Designing a minibinder against the UPF0102 protein POREN0001_1676

The binder covers a patch of strands and loops on the Porphyromonas UPF0102 protein POREN0001_1676, where aromatic side chains lie among acidic ones. All structures and outcomes here are computed, and none is measured in an experiment.

The target sequence: MAQHNDLGVLGERAAYRYLEQLKYKILDTNWSIDGKKEVDIFATDERELIVIEVKTRNEDYSVSPLSAVTRRKQANIISLTNAYIRLKGITLPIRFDVLTAVFHPFDQSFDIEYYKDAFRATVRKKY

The starting binder, a helical protein of 74 residues: ESFREFVIRMLRELAENPTLENLKAGFREVRAEMMRRRHAGEAADPDEDDRLVVFLGRRLLAGASPAAIARELQ

Structure prediction before any mutation:
């Protein structure tokens, strides 16, 4: 099993550590209703519900953070977030962020580029 | 000092004592400086900087000495 580490899993772990250094509380990871679509991270800083999409790249910084999440992916995240806030009774304002984790094999480390408020949504239902 | 010139200077410094520990620290410093310049709006060609960092990491991973890499970049 250790012969093939999933780079995506390692990138998510790097993201969790980075968010914890920012003092965010991670509420849920890889949250889904139907097992097909998921939100990578729900977190909070006690002021906002922070919804984070994690993109893992191998040595590649080239993709703009704004183009890293397609309109369809944004719509999926927004839909799942609406369900999440209703289910959990959350009334905090919502922020959608993108985190890019870039892996470097030489020292087996990640660079984190974190983009707060990377896209906006109209949430039809309140808490 | 351009980012390329900075990388060459760092490699020349690393060549004086190229322990694995120093090479890893130097690579981290190069990446940190790239990100600092980019976030400060000081990166004239961020795509070239990305390619340079990838090139450096691959050459170091393959066991190339800092002196050899510096010559390749000049």
């Amino acid at each position: 099993m250790a012969q093939h580490n999933d780079l995506g899993v390692l990138g998510e772990r790097a993201a969790y550590r980075y968010l914890e250094q920012l003092k965010y509380k991670i509420l849920d990871t890889n949250w889904s209703i139907d097992g097909k679509k998921e939100v990578d991270i729900f977190a909070t800083d006690e002021r906002e519900l922070i919804v984070i999409e994690v993109k893992t790249r191998n040595e590649d910084y080239s993709v703009s953070p704004l183009s890293a999440v397609t309109r369809r992916k944004q719509a999926n995240i927004i839909s799942l977030t609406n369900a999440y806030i209703r289910l959990k009774g959350i009334t905090l304002p919502i922020r959608f962020d993108v985190l890019t984790a870039v892996f470097h094999p030489f020292d087996q480390s990640f660079d984190i580029e974190y983009y707060k408020d990377a896209f906006r949504a109209t949430v039809r239902k309140k808490y | 000092e351009s980012f390329r010139e900075f990388v060459i200077r760092m490699l020349r410094e690393l060549a004086e004592n190229p322990t694995l520990e120093n090479l890893k620290a130097g690579f981290r410093e190069v990446r940190a400086e790239m990100m600092r310049r980019r976030h400060a709006g000081e990166a004239a060609d961020p795509d070239e900087d990305d390619r340079l960092v990838v090139f450096l990491g691959r050459r170091l991973l393959a066991g190339a000495s800092p002196a050899a890499i510096a010559r390749e970049l000049q």

The target's loops present Glu59, Tyr61, Phe106 and Asp107, and its strands add His104, Ser109, Asp111 and Glu113. The binder meets them with its second and third helices. Every substitution is made in the binder and judged against the current lead, initially the starting design.

Problem: What happens on changing arginine 31 to histidine, in the second helix?

Solution: The design is predicted to bind far worse. Arg31 forms salt bridges with the target's Asp107 and Asp111, hydrogen bonds to Ser109 and rests against His104. Histidine, shorter and mostly neutral, probably cannot span this network, and no reliable binding arrangement emerges.

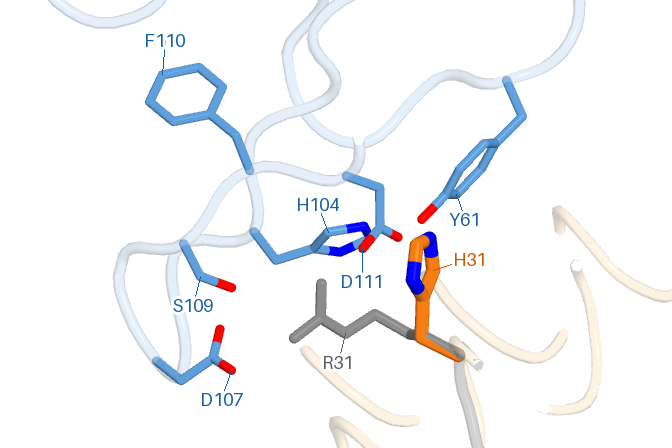
Arginine 31 (gray) to histidine (orange), overlaid on the earlier pose, with target residues in blue, including His104, Asp107 and Asp111. Only one of the repeated predictions is pictured each time, with dashes for its possible hydrogen bonds; the description keeps to bonds found in a majority of the models.

Problem: How about arginine 31 to aspartate?

Solution: The modelled interaction gets much weaker, and the binder's placement is uncertain. A negative charge where arginine paired with the target's Asp107 and Asp111 would be expected to turn attraction into repulsion.

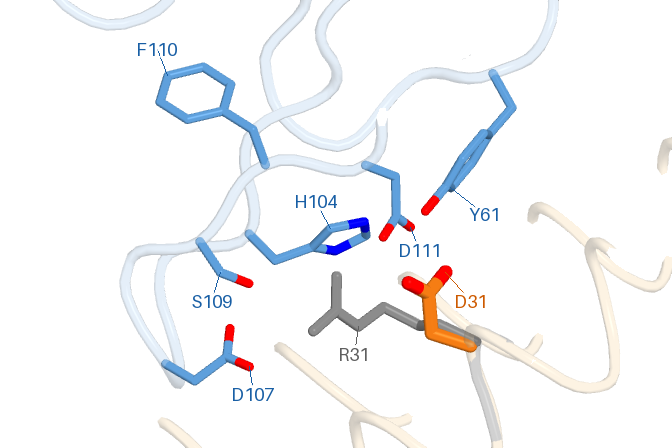
Arginine 31 to aspartate, overlaid on the earlier pose beside target Asp107 and Asp111.

Problem: What follows from arginine 31 to lysine together with valine 54 to asparagine, in the third helix?

Solution: Predicted binding is far worse, with no dependable model of the complex. Lysine keeps the charge but lacks arginine's broad hydrogen-bonding tip, while asparagine replaces a valine that lies against the target's Glu59. Either substitution could be responsible.

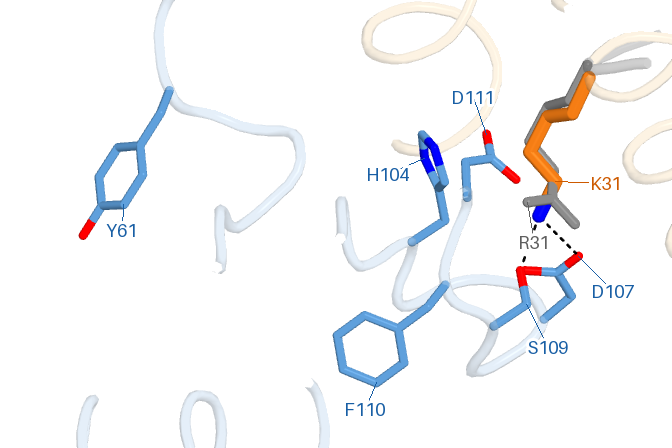
Arginine 31 to lysine, with target Asp107, Ser109 and Asp111.

Problem: In the third helix, what comes of aspartate 47 to alanine with aspartate 50 to glutamine?

Solution: This design is predicted to bind better and becomes the current lead. Asp47 had no steady partner, whereas Ala47 grazes the target's Val63. Position 50 exchanges packing against the target's Tyr61 for light contact with Glu59, Val102 and His104. Removing negative charge near an acidic surface may help, though neither substitution is tested alone.

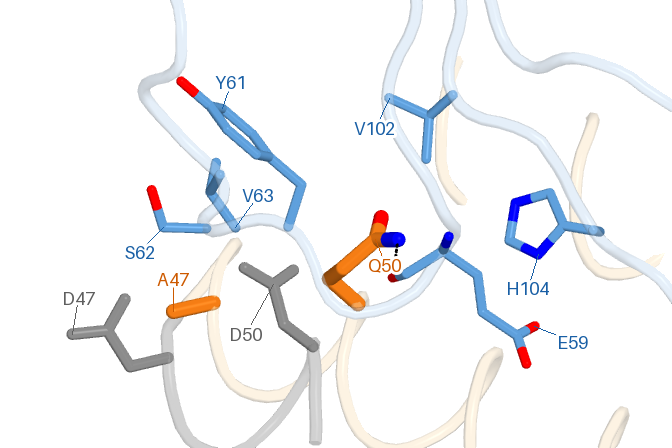
Aspartate 47 to alanine and aspartate 50 to glutamine, with target Glu59, Tyr61 and Val63.

Problem: What does valine 54 to arginine do?

Solution: The modelled interaction is about unchanged, so valine stays. Arg54 still lies against the target's Glu59, adds a hydrogen bond to its backbone and reaches Val102. However, the binder's Arg58 and Arg38 lose their salt bridges to the target's Glu59 and Glu113, so gains and losses may cancel.

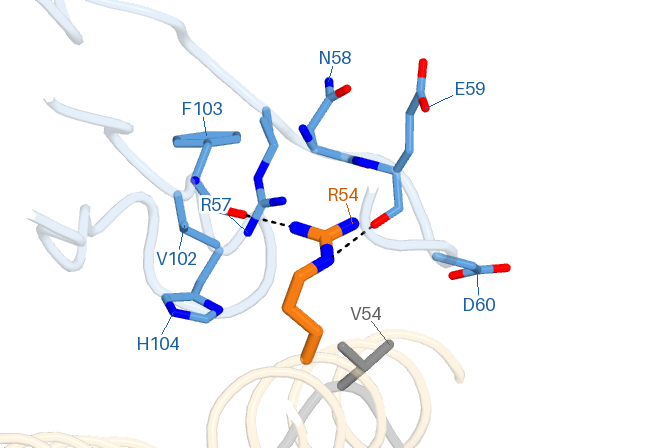
Valine 54 to arginine, with target Glu59 and Val102.

Problem: How does arginine 31 to glutamine fare alongside leucine 60 to methionine, in the third helix?

Solution: The pair is predicted to bind far worse, and the binder cannot be placed reliably. Glutamine cannot form arginine's salt bridges, and flexible methionine may fit the target's Phe106 differently from leucine. Their effects cannot be separated here.

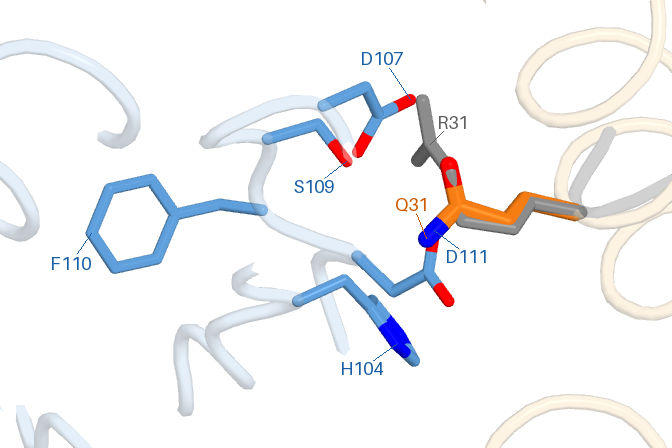
Arginine 31 to glutamine, overlaid on the earlier pose beside target His104, Asp107 and Asp111.

Problem: And arginine 31 to asparagine, on its own?

Solution: The modelled interaction gets weaker. Asn31 hydrogen bonds to the target's His104, but the links to Asp107, Ser109 and Asp111 disappear. A short, neutral amide seems a poor exchange for a charged network.

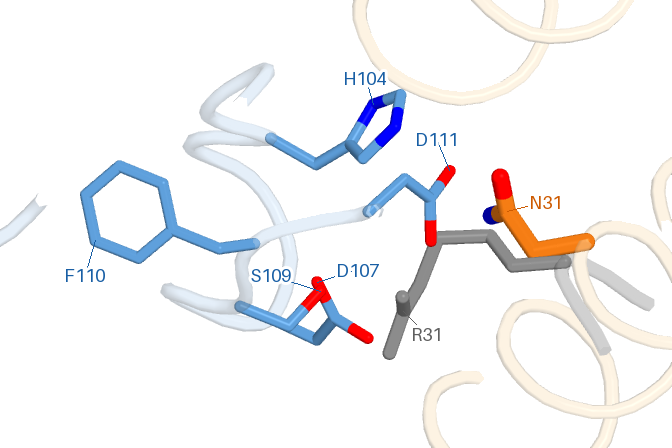
Arginine 31 to asparagine, with target His104, Asp107 and Asp111.

Problem: Within the second helix, what results from arginine 31 to isoleucine plus methionine 35 to arginine?

Solution: The design is predicted to bind worse. Ile31 sits against the target's His104 and Asp111 without making polar bonds. Arg35 forms a salt bridge to Asp111, which methionine only brushed. Supplying the charge one helical turn away apparently does not replace everything Arg31 does.

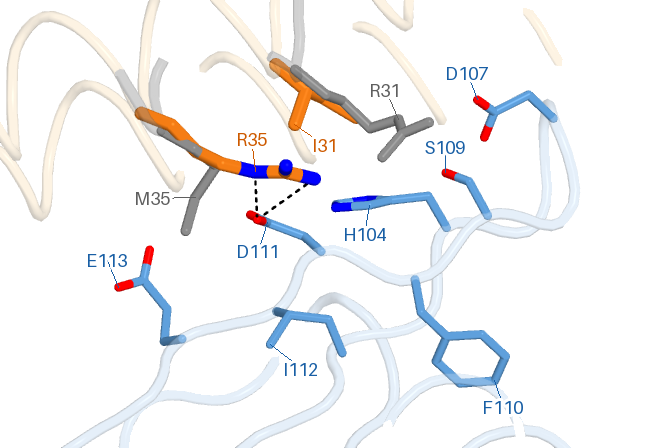
Arginine 31 to isoleucine and methionine 35 to arginine, with target His104, Asp111 and Glu113.

Problem: What is the effect of glutamate 29 to alanine, also in the second helix?

Solution: The modelled interaction gets stronger, making this the current lead. Neither side chain has a steady target contact, so direct contacts do not explain the gain. Elsewhere, the binder's Arg28 gains a salt bridge to the target's Asp107, and its Met35 and His39 engage the target's Glu113, while its Arg38 and Arg58 lose salt bridges. Alanine may act by favoring the helix or by reducing negative charge.

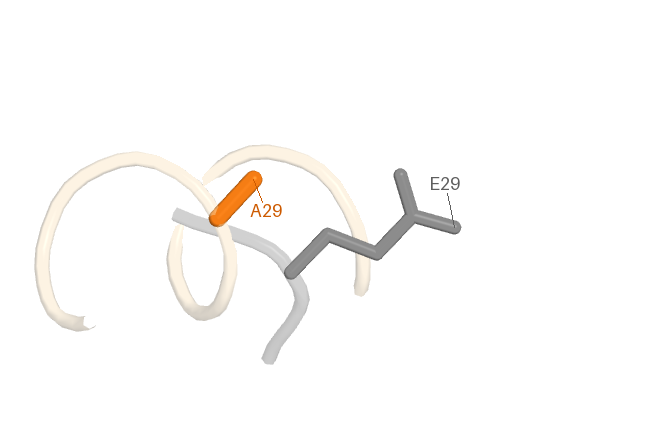
Glutamate 29 to alanine, with no target residue near enough to draw.

Problem: Nearby, what about phenylalanine 27 to asparagine?

Solution: Predicted binding is much worse. Phe27 lies against the target's His104 and Phe106. Asn27 keeps the Phe106 contact and hydrogen bonds to Asp107, but the binder's Arg28 loses its salt bridge to that same aspartate. Losing the ring, the bridge or both may outweigh the new bond.

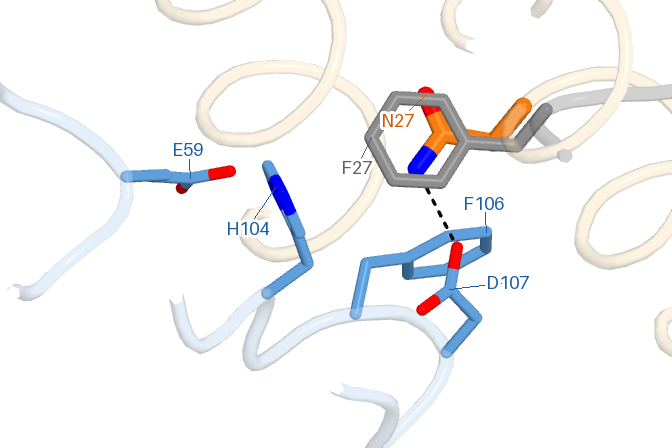
Phenylalanine 27 to asparagine, with target His104, Phe106 and Asp107.

Problem: How does arginine 31 to histidine behave in the current lead?

Solution: Again the modelled interaction gets far weaker, leaving no trustworthy pose. The substitutions carried so far apparently cannot compensate for arginine's bonds to the target's Asp107, Ser109 and Asp111.

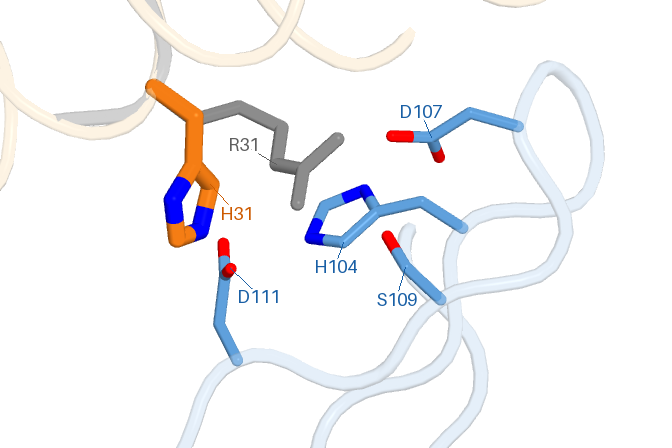
Arginine 31 to histidine, overlaid on the earlier pose beside target Asp107, Ser109 and Asp111.

Problem: In the third helix, what does leucine 61 to phenylalanine bring?

Solution: This design is predicted to bind far worse. Leu61 nestles against the target's Phe106, and a larger, rigid ring may not fit there. The variant's position is too uncertain to confirm that.

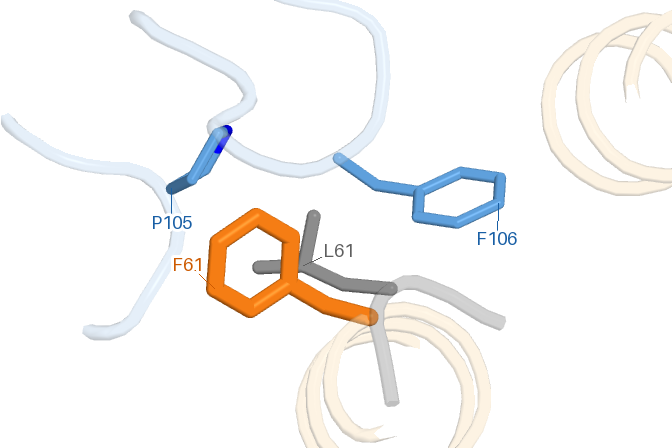
Leucine 61 to phenylalanine, with target Pro105 and Phe106.

Problem: Back in the second helix, how does arginine 28 to tyrosine turn out?

Solution: The modelled interaction weakens sharply. The salt bridge to the target's Asp107 is lost, and tyrosine finds no lasting partner. This suggests that position 28 contributes through its positive charge.

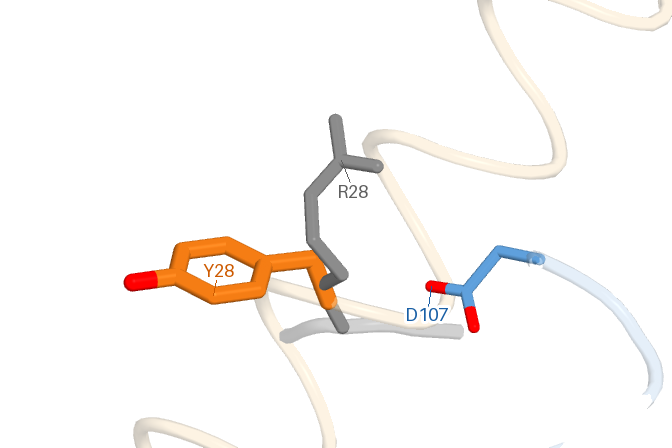
Arginine 28 to tyrosine, with target Asp107.

Problem: What happens with phenylalanine 27 to histidine?

Solution: The design is predicted to bind better and takes over as the current lead. His27 stays against the target's Phe106, though no longer against His104. Unlike asparagine, it keeps an aromatic ring and leaves the binder's Arg28 salt bridge intact. A smaller, more polar ring may suit this spot, but the contacts alone do not explain the gain.

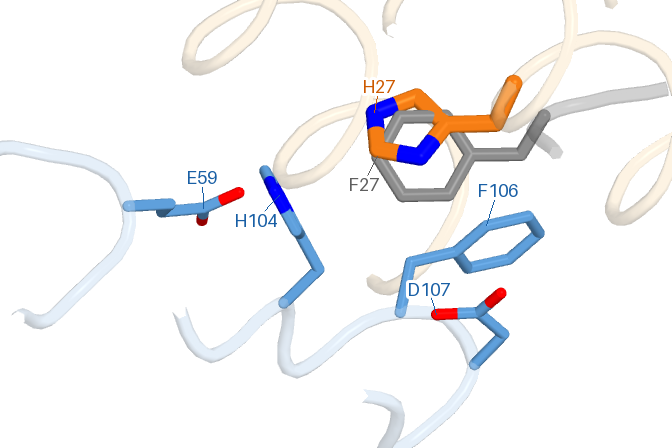
Phenylalanine 27 to histidine, with target His104, Phe106 and Asp107.

Problem: How about alanine 47 to methionine?

Solution: The modelled interaction gets weaker. A glancing contact with the target's Val63 gives way to equally light ones with Tyr61 and Ser62, and the binder's His39 loses its hydrogen bond to the target's Glu113. The extra bulk may shift the binder without adding useful packing.

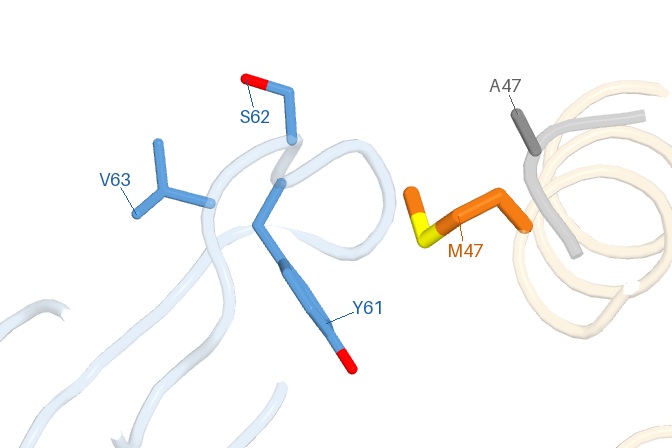
Alanine 47 to methionine, with target Tyr61, Ser62 and Val63.

Problem: What comes of lysine 24 to leucine, in the second helix, combined with leucine 61 to proline?

Solution: Together they are predicted to bind worse. Both positions still touch the target's Phe106, and position 24 still touches Asp107, so the contacts offer no explanation. Proline may distort the helix, and leucine removes a positive charge near an acid, but neither effect is isolated.

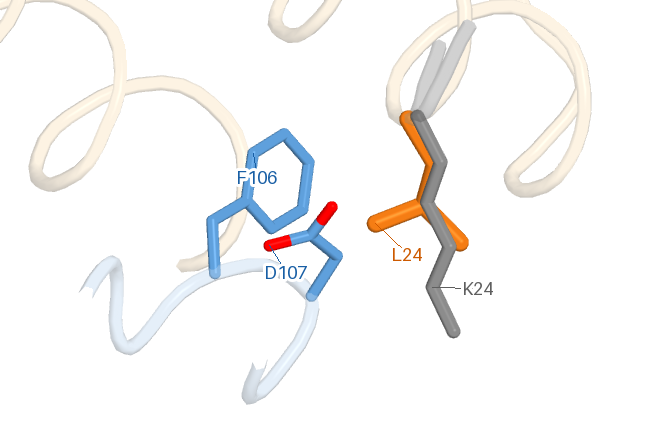
Lysine 24 to leucine, with target Phe106 and Asp107.

Problem: What does glycine 57 to isoleucine do in the third helix?

Solution: The modelled interaction gets much weaker, with no convincing placement of the binder. Gly57 just skims the target's Phe106, so a branched side chain probably takes up room that the ring needs.

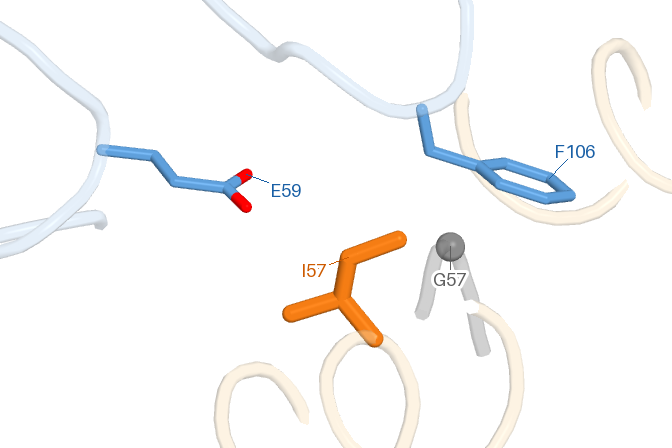
Glycine 57 to isoleucine, with target Glu59 and Phe106.

The best design overall carries phenylalanine 27 to histidine, glutamate 29 to alanine, aspartate 47 to alanine and aspartate 50 to glutamine. It is predicted to bind far better than the start, and its interface is modelled with confidence.

Its sequence: ESFREFVIRMLRELAENPTLENLKAGHRAVRAEMMRRRHAGEAADPAEDQRLVVFLGRRLLAGASPAAIARELQ

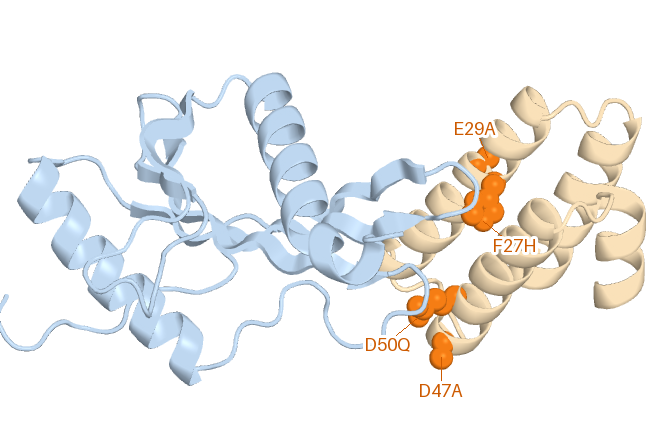
The final complex, with the target pale blue, the binder pale orange and the side chains that differ from the start as orange spheres.

What, then, does this target want? The predictions favor arginine at binder position 31, spanning the target's Asp107, Ser109 and Asp111, and another at 28, pairing with Asp107. Around the target's Phe106, they favor a ring at 27, preferably histidine, with glycine at 57 and leucine at 61. The binder's Leu20, Leu23, Lys24 and Leu60 complete that cradle.

Along the target loop from Glu59 to Val63, the favored design uses Gln50 for backbone hydrogen bonds, Val54 for packing, Arg38 for a hydrogen bond to Tyr61 and Arg58 for a salt bridge to Asp60. Its Met35 and His39 meet the target's Glu113. The predictions also favor shedding acidic side chains at 29 and, taken together, at 47 and 50. They argue against replacing Arg28 or Arg31, giving up the ring at 27, or adding bulk at 47, 57 or 61.